Client: The target is a bacterial 6-hydroxymethylpterin diphosphokinase MptE-like domain-containing protein.

Target sequence: MQKYKDRHKGQRCFIIGNGPSLRQMDLGPLNNEFTFGLNRIYLIFPKHGFSTTYFVSVNRLVIEQCSQEILALTMPRFISWYARDYLGFAPNLFYVRDPNDGTLGFSTDPGKRIWEGATVTYVAMQLAFYMGFQQVILIGVDHSFATTGVPHKVVTSTGNDPDHFDPGYFGKNFRWQLPDLEASELFYRQAKQYFEDVGREIVDATVGGKLNVFRKVEFNTLY

Starting minibinder: GKITKEEYKELYNELLEAAKKAVEEGDLNAKIYLLKKLGDSDVYLVLFIFENDDGEIEVQIRSYYEDGDDDDGYFYFDVEIFTYEEFLKKI

Folding the sequences together gives this model.
Amino acid sequence: MQKYKDRHKGQRCFIIGNGPSLRQMDLGPLNNEFTFGLNRIYLIFPKHGFSTTYFVSVNRLVIEQCSQEILALTMPRFISWYARDYLGFAPNLFYVRDPNDGTLGFSTDPGKRIWEGATVTYVAMQLAFYMGFQQVILIGVDHSFATTGVPHKVVTSTGNDPDHFDPGYFGKNFRWQLPDLEASELFYRQAKQYFEDVGREIVDATVGGKLNVFRKVEFNTLY
Amino acid sequence: GKITKEEYKELYNELLEAAKKAVEEGDLNAKIYLLKKLGDSDVYLVLFIFENDDGEIEVQIRSYYEDGDDDDGYFYFDVEIFTYEEFLKKI
């Protein structure tokens, strides 16, 4: 991980959530930006003619069901240590670990540990912090789900996915876990504090998003 | 159990000796993997020699282990990255 420490000092990045709001956006300008893609973001790559700079996935069910697609990616990938027997070792494949020791934290050295929090977006924020990014810009973090139930409950999809940018994102027979949106807000506030304490920031450029933790900016003003 | 400092140094040197052979053979696309099982803990040492996206030969040494000399229980994910020239000076 030392290769990535402060690599992007003073620069900006985008963390790209997978919410349906992405369908309303022209993502072409992101080809000139540093970007973090999460989970099944790669489903959007052919349509928009881009790929992300970095990739993050830590959810067991996503990794198990998407392992061949993740292995086919070429950018630096940051993956849960649990998946080492599924994905093996490669030069651009890096493992991160949450020991699940009951603590609440934000990592300043993801090579030693991360906190998974309630959302992979929080893991990407820890990586972006370590990489020295001055500003982190969120898009596609809609912070709302049409599918309801107990947080973390495993569900099996029966048809089109209404909660992500692609109807096939978690399509028929895909197993996934319901989000904990309230818990994720607590972790987001912690990430905000870590960035602001060193004169850096996280801002939210999600179109129509319901997350109220970060300062809002309009995506079209960033170019 | 956890790996001791002495055990780690021995594995690391074993990894470097295998890498030295790959260098002597001119193998610029090498993957060298050592696994040591310590009960319910695993120690993985991996060395890559490869051409990176900038067209340069890069060497990575990856260490994944629980430190046996450390009571705080940290799990170590260590990545050392070298240019090929830097690595040749190391070995």

All structures and binding outcomes here are computed predictions, not measurements.

The first round makes Y76S/V79L in the binder's fourth strand, where Tyr76 rests against the target's Lys112 and Val79 against its Phe94. What happens?

Consultant: The pair is predicted to be advantageous and becomes the parent, the design that further mutations build on. Ser76 only grazes target Gly111 and Lys112, and Leu79 only grazes target Met1 and Lys3. These contacts don't explain the gain, and neither mutation can take sole credit.

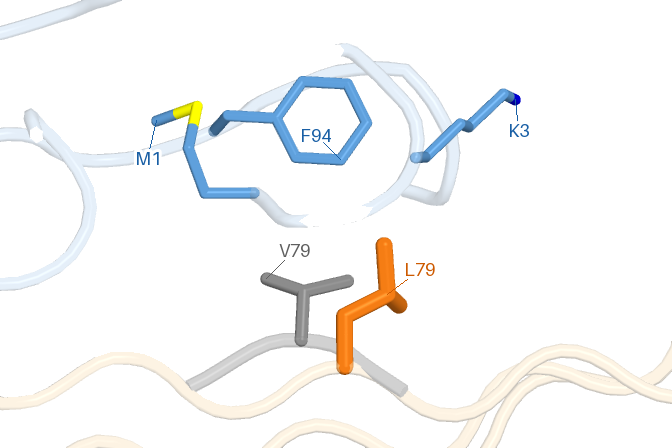
V79L beside target Met1, Lys3 and Phe94, with the old side chain gray, the new one orange and target residues blue. The close-ups each come from a single predicted structure, whose polar contacts are dashed; some don't hold up in repeat predictions, and the text doesn't count them.

Client: Binder Tyr44, in the second strand, touches target Trp81, Arg84 and Phe89 and hydrogen-bonds to that arginine. What about Y44M?

Consultant: It is predicted to be severely damaging, so the parent stays. No reliable bound arrangement emerges, but a flexible methionine may be a poor substitute for a broad ring against the target's aromatics.

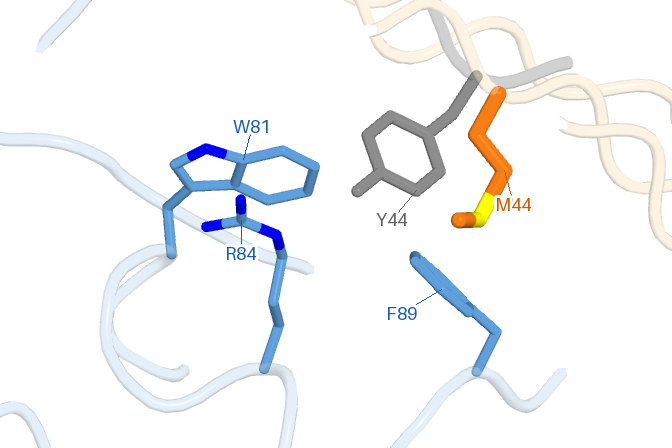
Y44M with target Trp81, Arg84 and Phe89.

Client: On the same strand, F48M replaces a ring lying against target Phe89, Ala90 and Pro91. How does it fare?

Consultant: The mutation is predicted to be damaging and is dropped. Met48 still reaches target Ala90 and Pro91 but loses Phe89, suggesting that contact between the two rings matters.

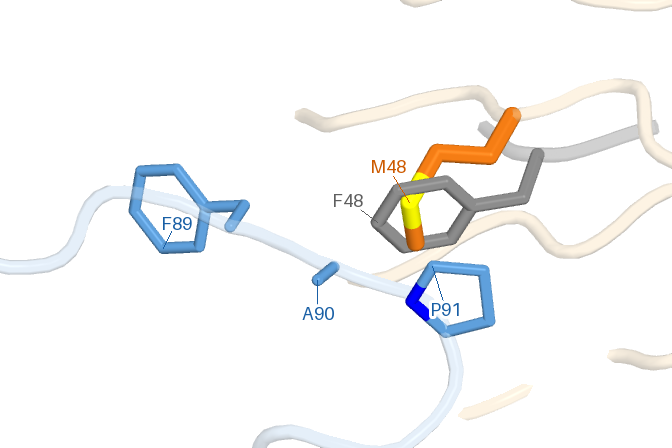
F48M with target Phe89, Ala90 and Pro91.

Client: And F77M? In the parent's fourth strand, Phe77 contacts target Met1, Phe94 and Gly111, sharing a backbone hydrogen bond with the glycine.

Consultant: Methionine here is predicted to be tolerated, with no real change, so the parent stands. Met77 keeps the contact with target Met1 and the bond to Gly111. That bond needs no particular side chain, which may soften the loss of the ring.

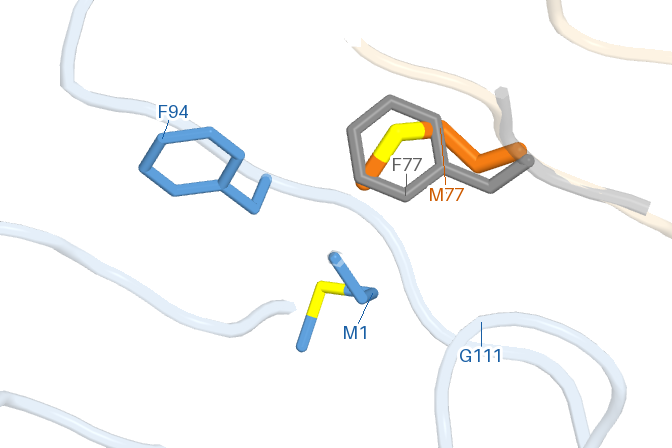
F77M with target Met1, Phe94 and Gly111.

Client: Next comes Y64L/Y74W. Binder Tyr64, in the third strand, sits against target Trp81, Phe89 and Tyr95, while binder Tyr74 just brushes target Arg97.

Consultant: Together they are predicted to be damaging and are not kept. Trp74 reaches target Pro99 and Arg113, but Leu64 loses target Tyr95, and binder Phe77 slips off target Met1 and Phe94. The losses probably outweigh the gains, though either mutation could be responsible.

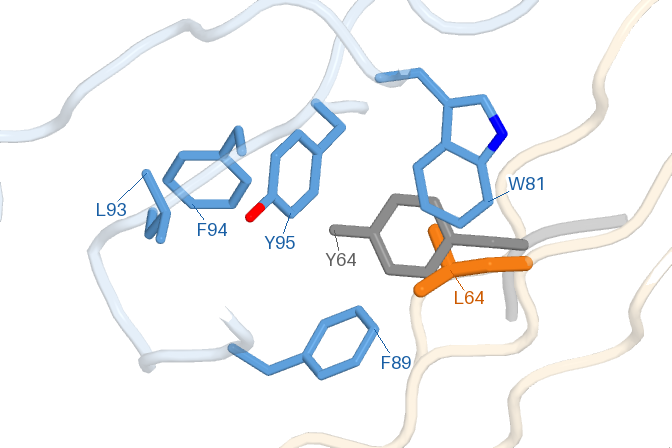
Y64L with target Trp81, Phe89 and Tyr95.

Client: What about V46W/F48M? Binder Val46 touches target Phe89, and its second-strand neighbor Phe48 covers target Phe89, Ala90 and Pro91.

Consultant: This round is predicted to be severely damaging and is discarded, with no dependable placement of the binder. F48M was already unfavorable alone, and the bulky tryptophan may add crowding around target Phe89.

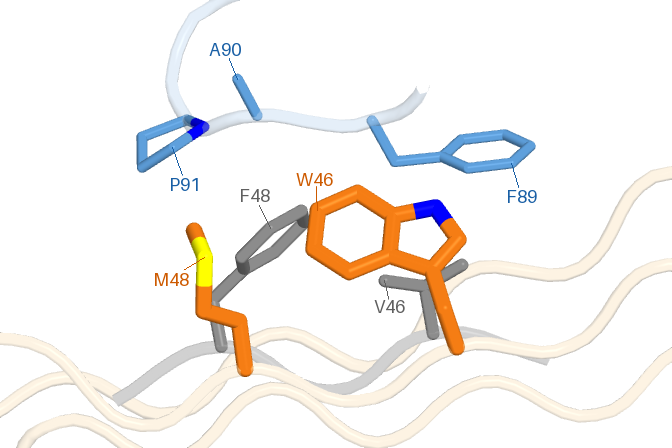
V46W/F48M with target Phe89, Ala90 and Pro91.

Client: Binder Arg62, in the third strand, hydrogen-bonds to the target backbone at Ala90, Pro91 and Leu93, and leans on Pro91 and Phe94. What does R62Q do?

Consultant: It is predicted to be strongly advantageous, giving a new parent. Gln62 retains just the bond to target Ala90 and the contact with Phe94. A shorter, neutral amide may be easier to bury than a charged arginine, but the contacts alone don't account for the gain.

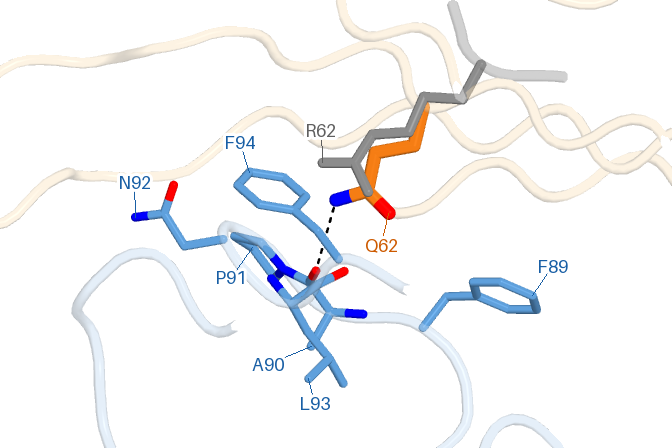
R62Q with the target stretch from Phe89 to Phe94.

Client: In this parent, Tyr44 touches target Trp81 and Phe89 and hydrogen-bonds to Arg84. How does Y44W compare?

Consultant: Tryptophan is predicted to be tolerated, without an advantage, so tyrosine stays. Trp44 meets both target rings but lacks the bond to Arg84. Taken with the methionine result, this suggests that an aromatic face matters more here than the hydroxyl.

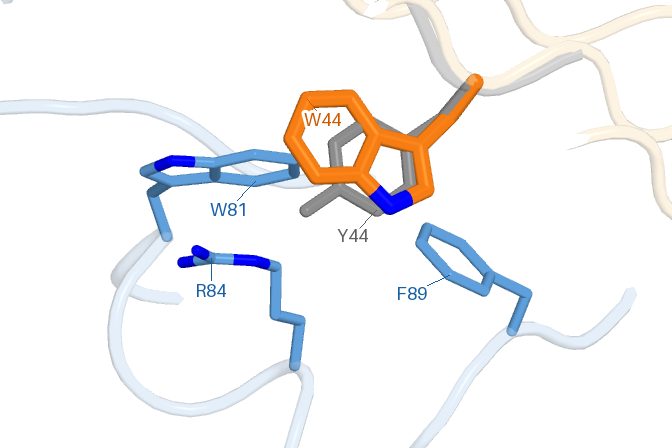
Y44W with target Trp81, Arg84 and Phe89.

Client: And Y44W/L79V? That changes the same tyrosine along with binder Leu79, which now lies against target Tyr4 and Phe94.

Consultant: The combination is predicted to be tolerated, leaving the parent in place. Trp44 again meets target Trp81 and Phe89, Val79 keeps both of leucine's partners, and binder Asp78 gains a hydrogen bond to the backbone of target Gln2. A smaller hydrophobic residue seems sufficient at 79.

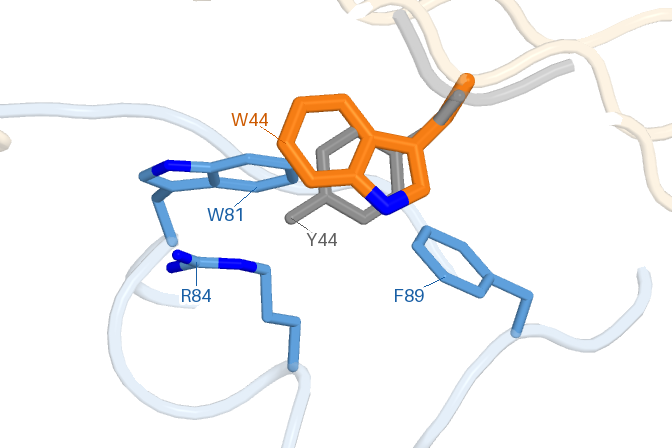
Y44W, from Y44W/L79V, with target Trp81, Arg84 and Phe89.

Client: F50Y adds a hydroxyl to a second-strand ring resting on target Pro91. What is the result?

Consultant: It is predicted to be tolerated, about level with the parent, and is not adopted. Tyr50 rests on the same proline, which binder Gln60 now also touches. Either ring presumably offers the flat surface that suits proline.

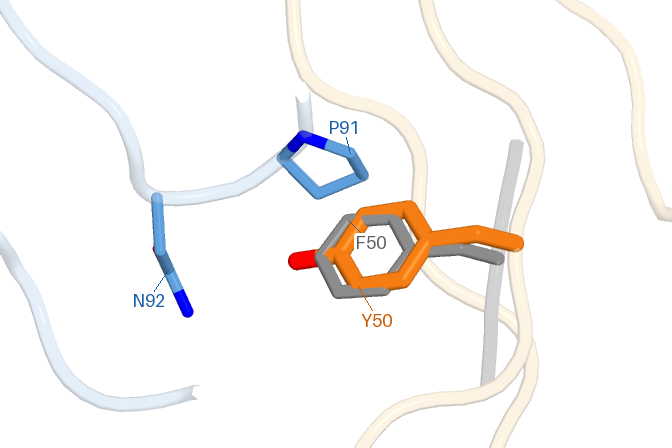
F50Y with target Pro91 and Asn92.

Client: What of E25A? Glu25, in the binder's first helix, makes no lasting contact with the target.

Consultant: Alanine is predicted to be tolerated but brings no benefit, so Glu25 remains. Ala25 doesn't engage the target either, which probably explains the indifference.

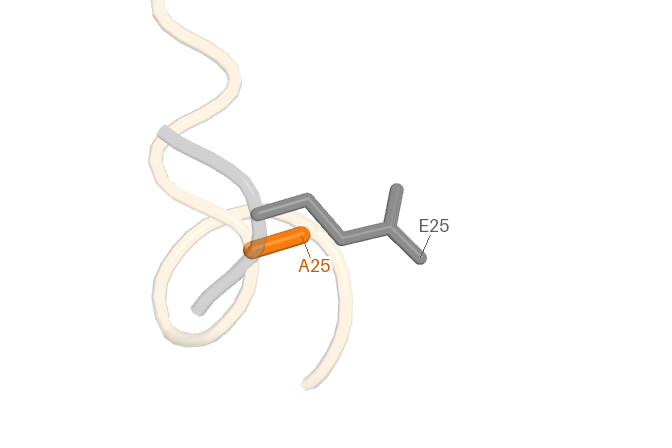
E25A, with no target residue near enough to show.

Client: L79V/I81D alters the fourth strand, where binder Leu79 touches target Tyr4 and Phe94, and binder Ile81 touches target Lys3. How does that go?

Consultant: With little net change, the pair is predicted to be tolerated, and the parent holds. Val79 contacts target Lys3 and Phe94, while Asp81 forms a salt bridge with that lysine. Contacts also appear elsewhere, including binder Asp53 against target Thr74. The cost of pulling water away from charged groups may cancel what the bridge offers.

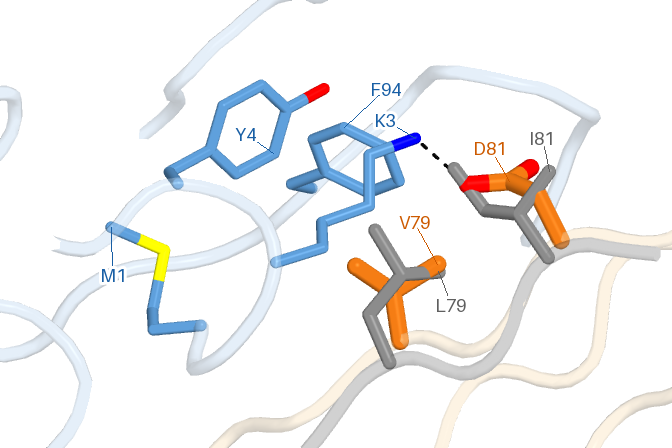
L79V/I81D with target Met1, Lys3, Tyr4 and Phe94.

Client: And F50Y/G68N? Binder Phe50 sits on target Pro91, while Gly68, in a binder loop, has no stable target partner.

Consultant: These mutations are predicted to be tolerated, with nothing gained, and neither is carried forward. Tyr50 stays on the proline and Asn68 finds no partner, so the interface seems essentially unchanged.

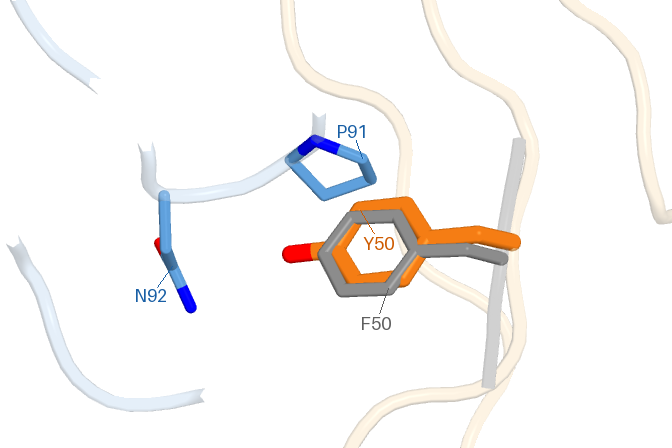
F50Y, from F50Y/G68N, with target Pro91 and Asn92.

Client: Now Y64F/L79I. The parent's Tyr64 touches target Trp81, Phe89 and Tyr95 and hydrogen-bonds to the Tyr95 backbone. Its Leu79 touches target Tyr4 and Phe94.

Consultant: That pairing is predicted to be damaging and is set aside. Both new side chains keep their packing partners, but Phe64 cannot make the hydrogen bond, and binder Tyr44 loses its bond to target Arg84. The missing hydroxyl is a plausible cause, although isoleucine may contribute.

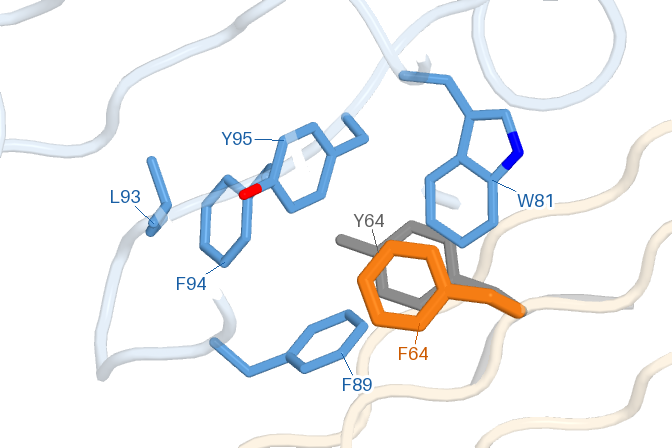
Y64F with target Trp81, Phe89 and Tyr95.

Client: How about F75D/F77I, in the fourth strand? Binder Phe75 lies against target Trp81, Val96 and Arg97. Binder Phe77 touches target Met1 and Phe94 and shares backbone hydrogen bonds with Met1 and Gly111.

Consultant: Replacing both rings is predicted to be severely damaging, and the pair is rejected. Asp75 forms a salt bridge with target Arg97 but leaves Trp81 and Val96, while binder Glu66 loses its own bridge to that arginine. Ile77 contacts target Val96 and Gly111, keeping only the bond to the glycine. Lost hydrophobic packing is a likely cause, though the two mutations' effects can't be separated.

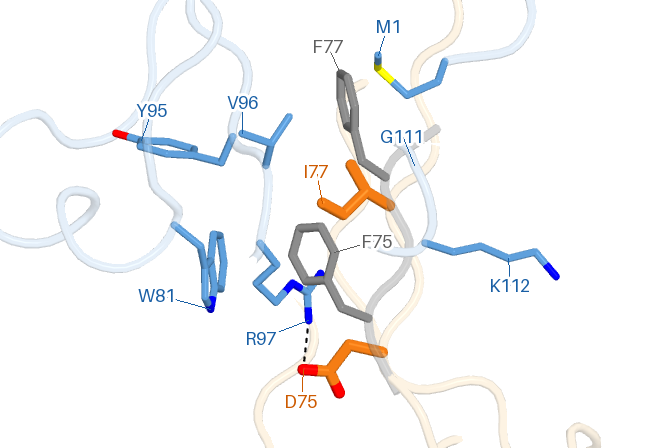
F75D/F77I with target Met1, Trp81, Val96, Arg97 and Gly111.

Client: What about Q60V/Y64F? Binder Tyr64 contacts target Trp81, Phe89 and Tyr95 as before, while its third-strand neighbor Gln60 touches target Phe94 and hydrogen-bonds to the side chain and backbone of target Asn92.

Consultant: The round is predicted to be severely damaging, so the parent is retained. Val60 merely skims target Pro91, and Phe64 keeps its packing, but the bonds to target Asn92 and Tyr95 vanish. Binder Asp53 and Glu66 also lose their bonds to target Thr74 and Trp81, respectively. Stripping polar groups probably unsettles this network, though neither mutation is tested alone.

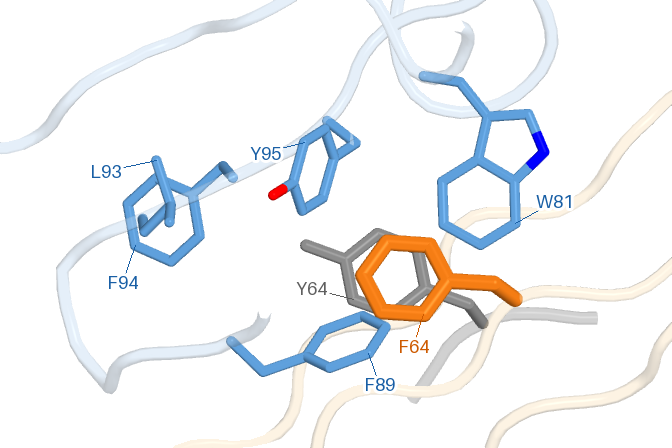
Y64F, from Q60V/Y64F, with target Trp81, Phe89 and Tyr95.

Client: Which design comes out best overall?

Consultant: The one carrying R62Q/Y76S/V79L, which is predicted to bind far better than the starting design and has a confidently modelled interface.

Final sequence: GKITKEEYKELYNELLEAAKKAVEEGDLNAKIYLLKKLGDSDVYLVLFIFENDDGEIEVQIQSYYEDGDDDDGYFSFDLEIFTYEEFLKKI

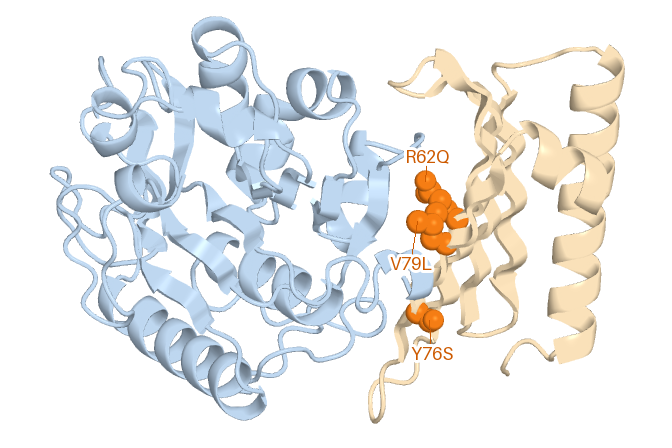
The final complex, with the target pale blue, the binder pale orange and the side chains changed from the start as orange spheres.

Client: So what does this target want from a binder?

Consultant: The predictions favor a sheet that lays aromatic side chains over target Trp81, Phe89 and Pro91. On the binder, that means tyrosine or tryptophan at 44, phenylalanine at 48, phenylalanine or tyrosine at 50, and probably a compact Val46 and a ring at 75. They also favor neutral hydrogen-bonding groups along the target backbone from Ala90 to Tyr95: glutamine over arginine at binder position 62 and, judging from paired mutations, Gln60 and Tyr64.

There is room for phenylalanine or methionine at binder position 77 and leucine or valine at 79, while Ser76 is supported only as part of a pair. The predictions argue against methionine at 44 or 48, and against combinations that add bulk at 46, remove the tyrosine at 64, or give up both rings at 75 and 77.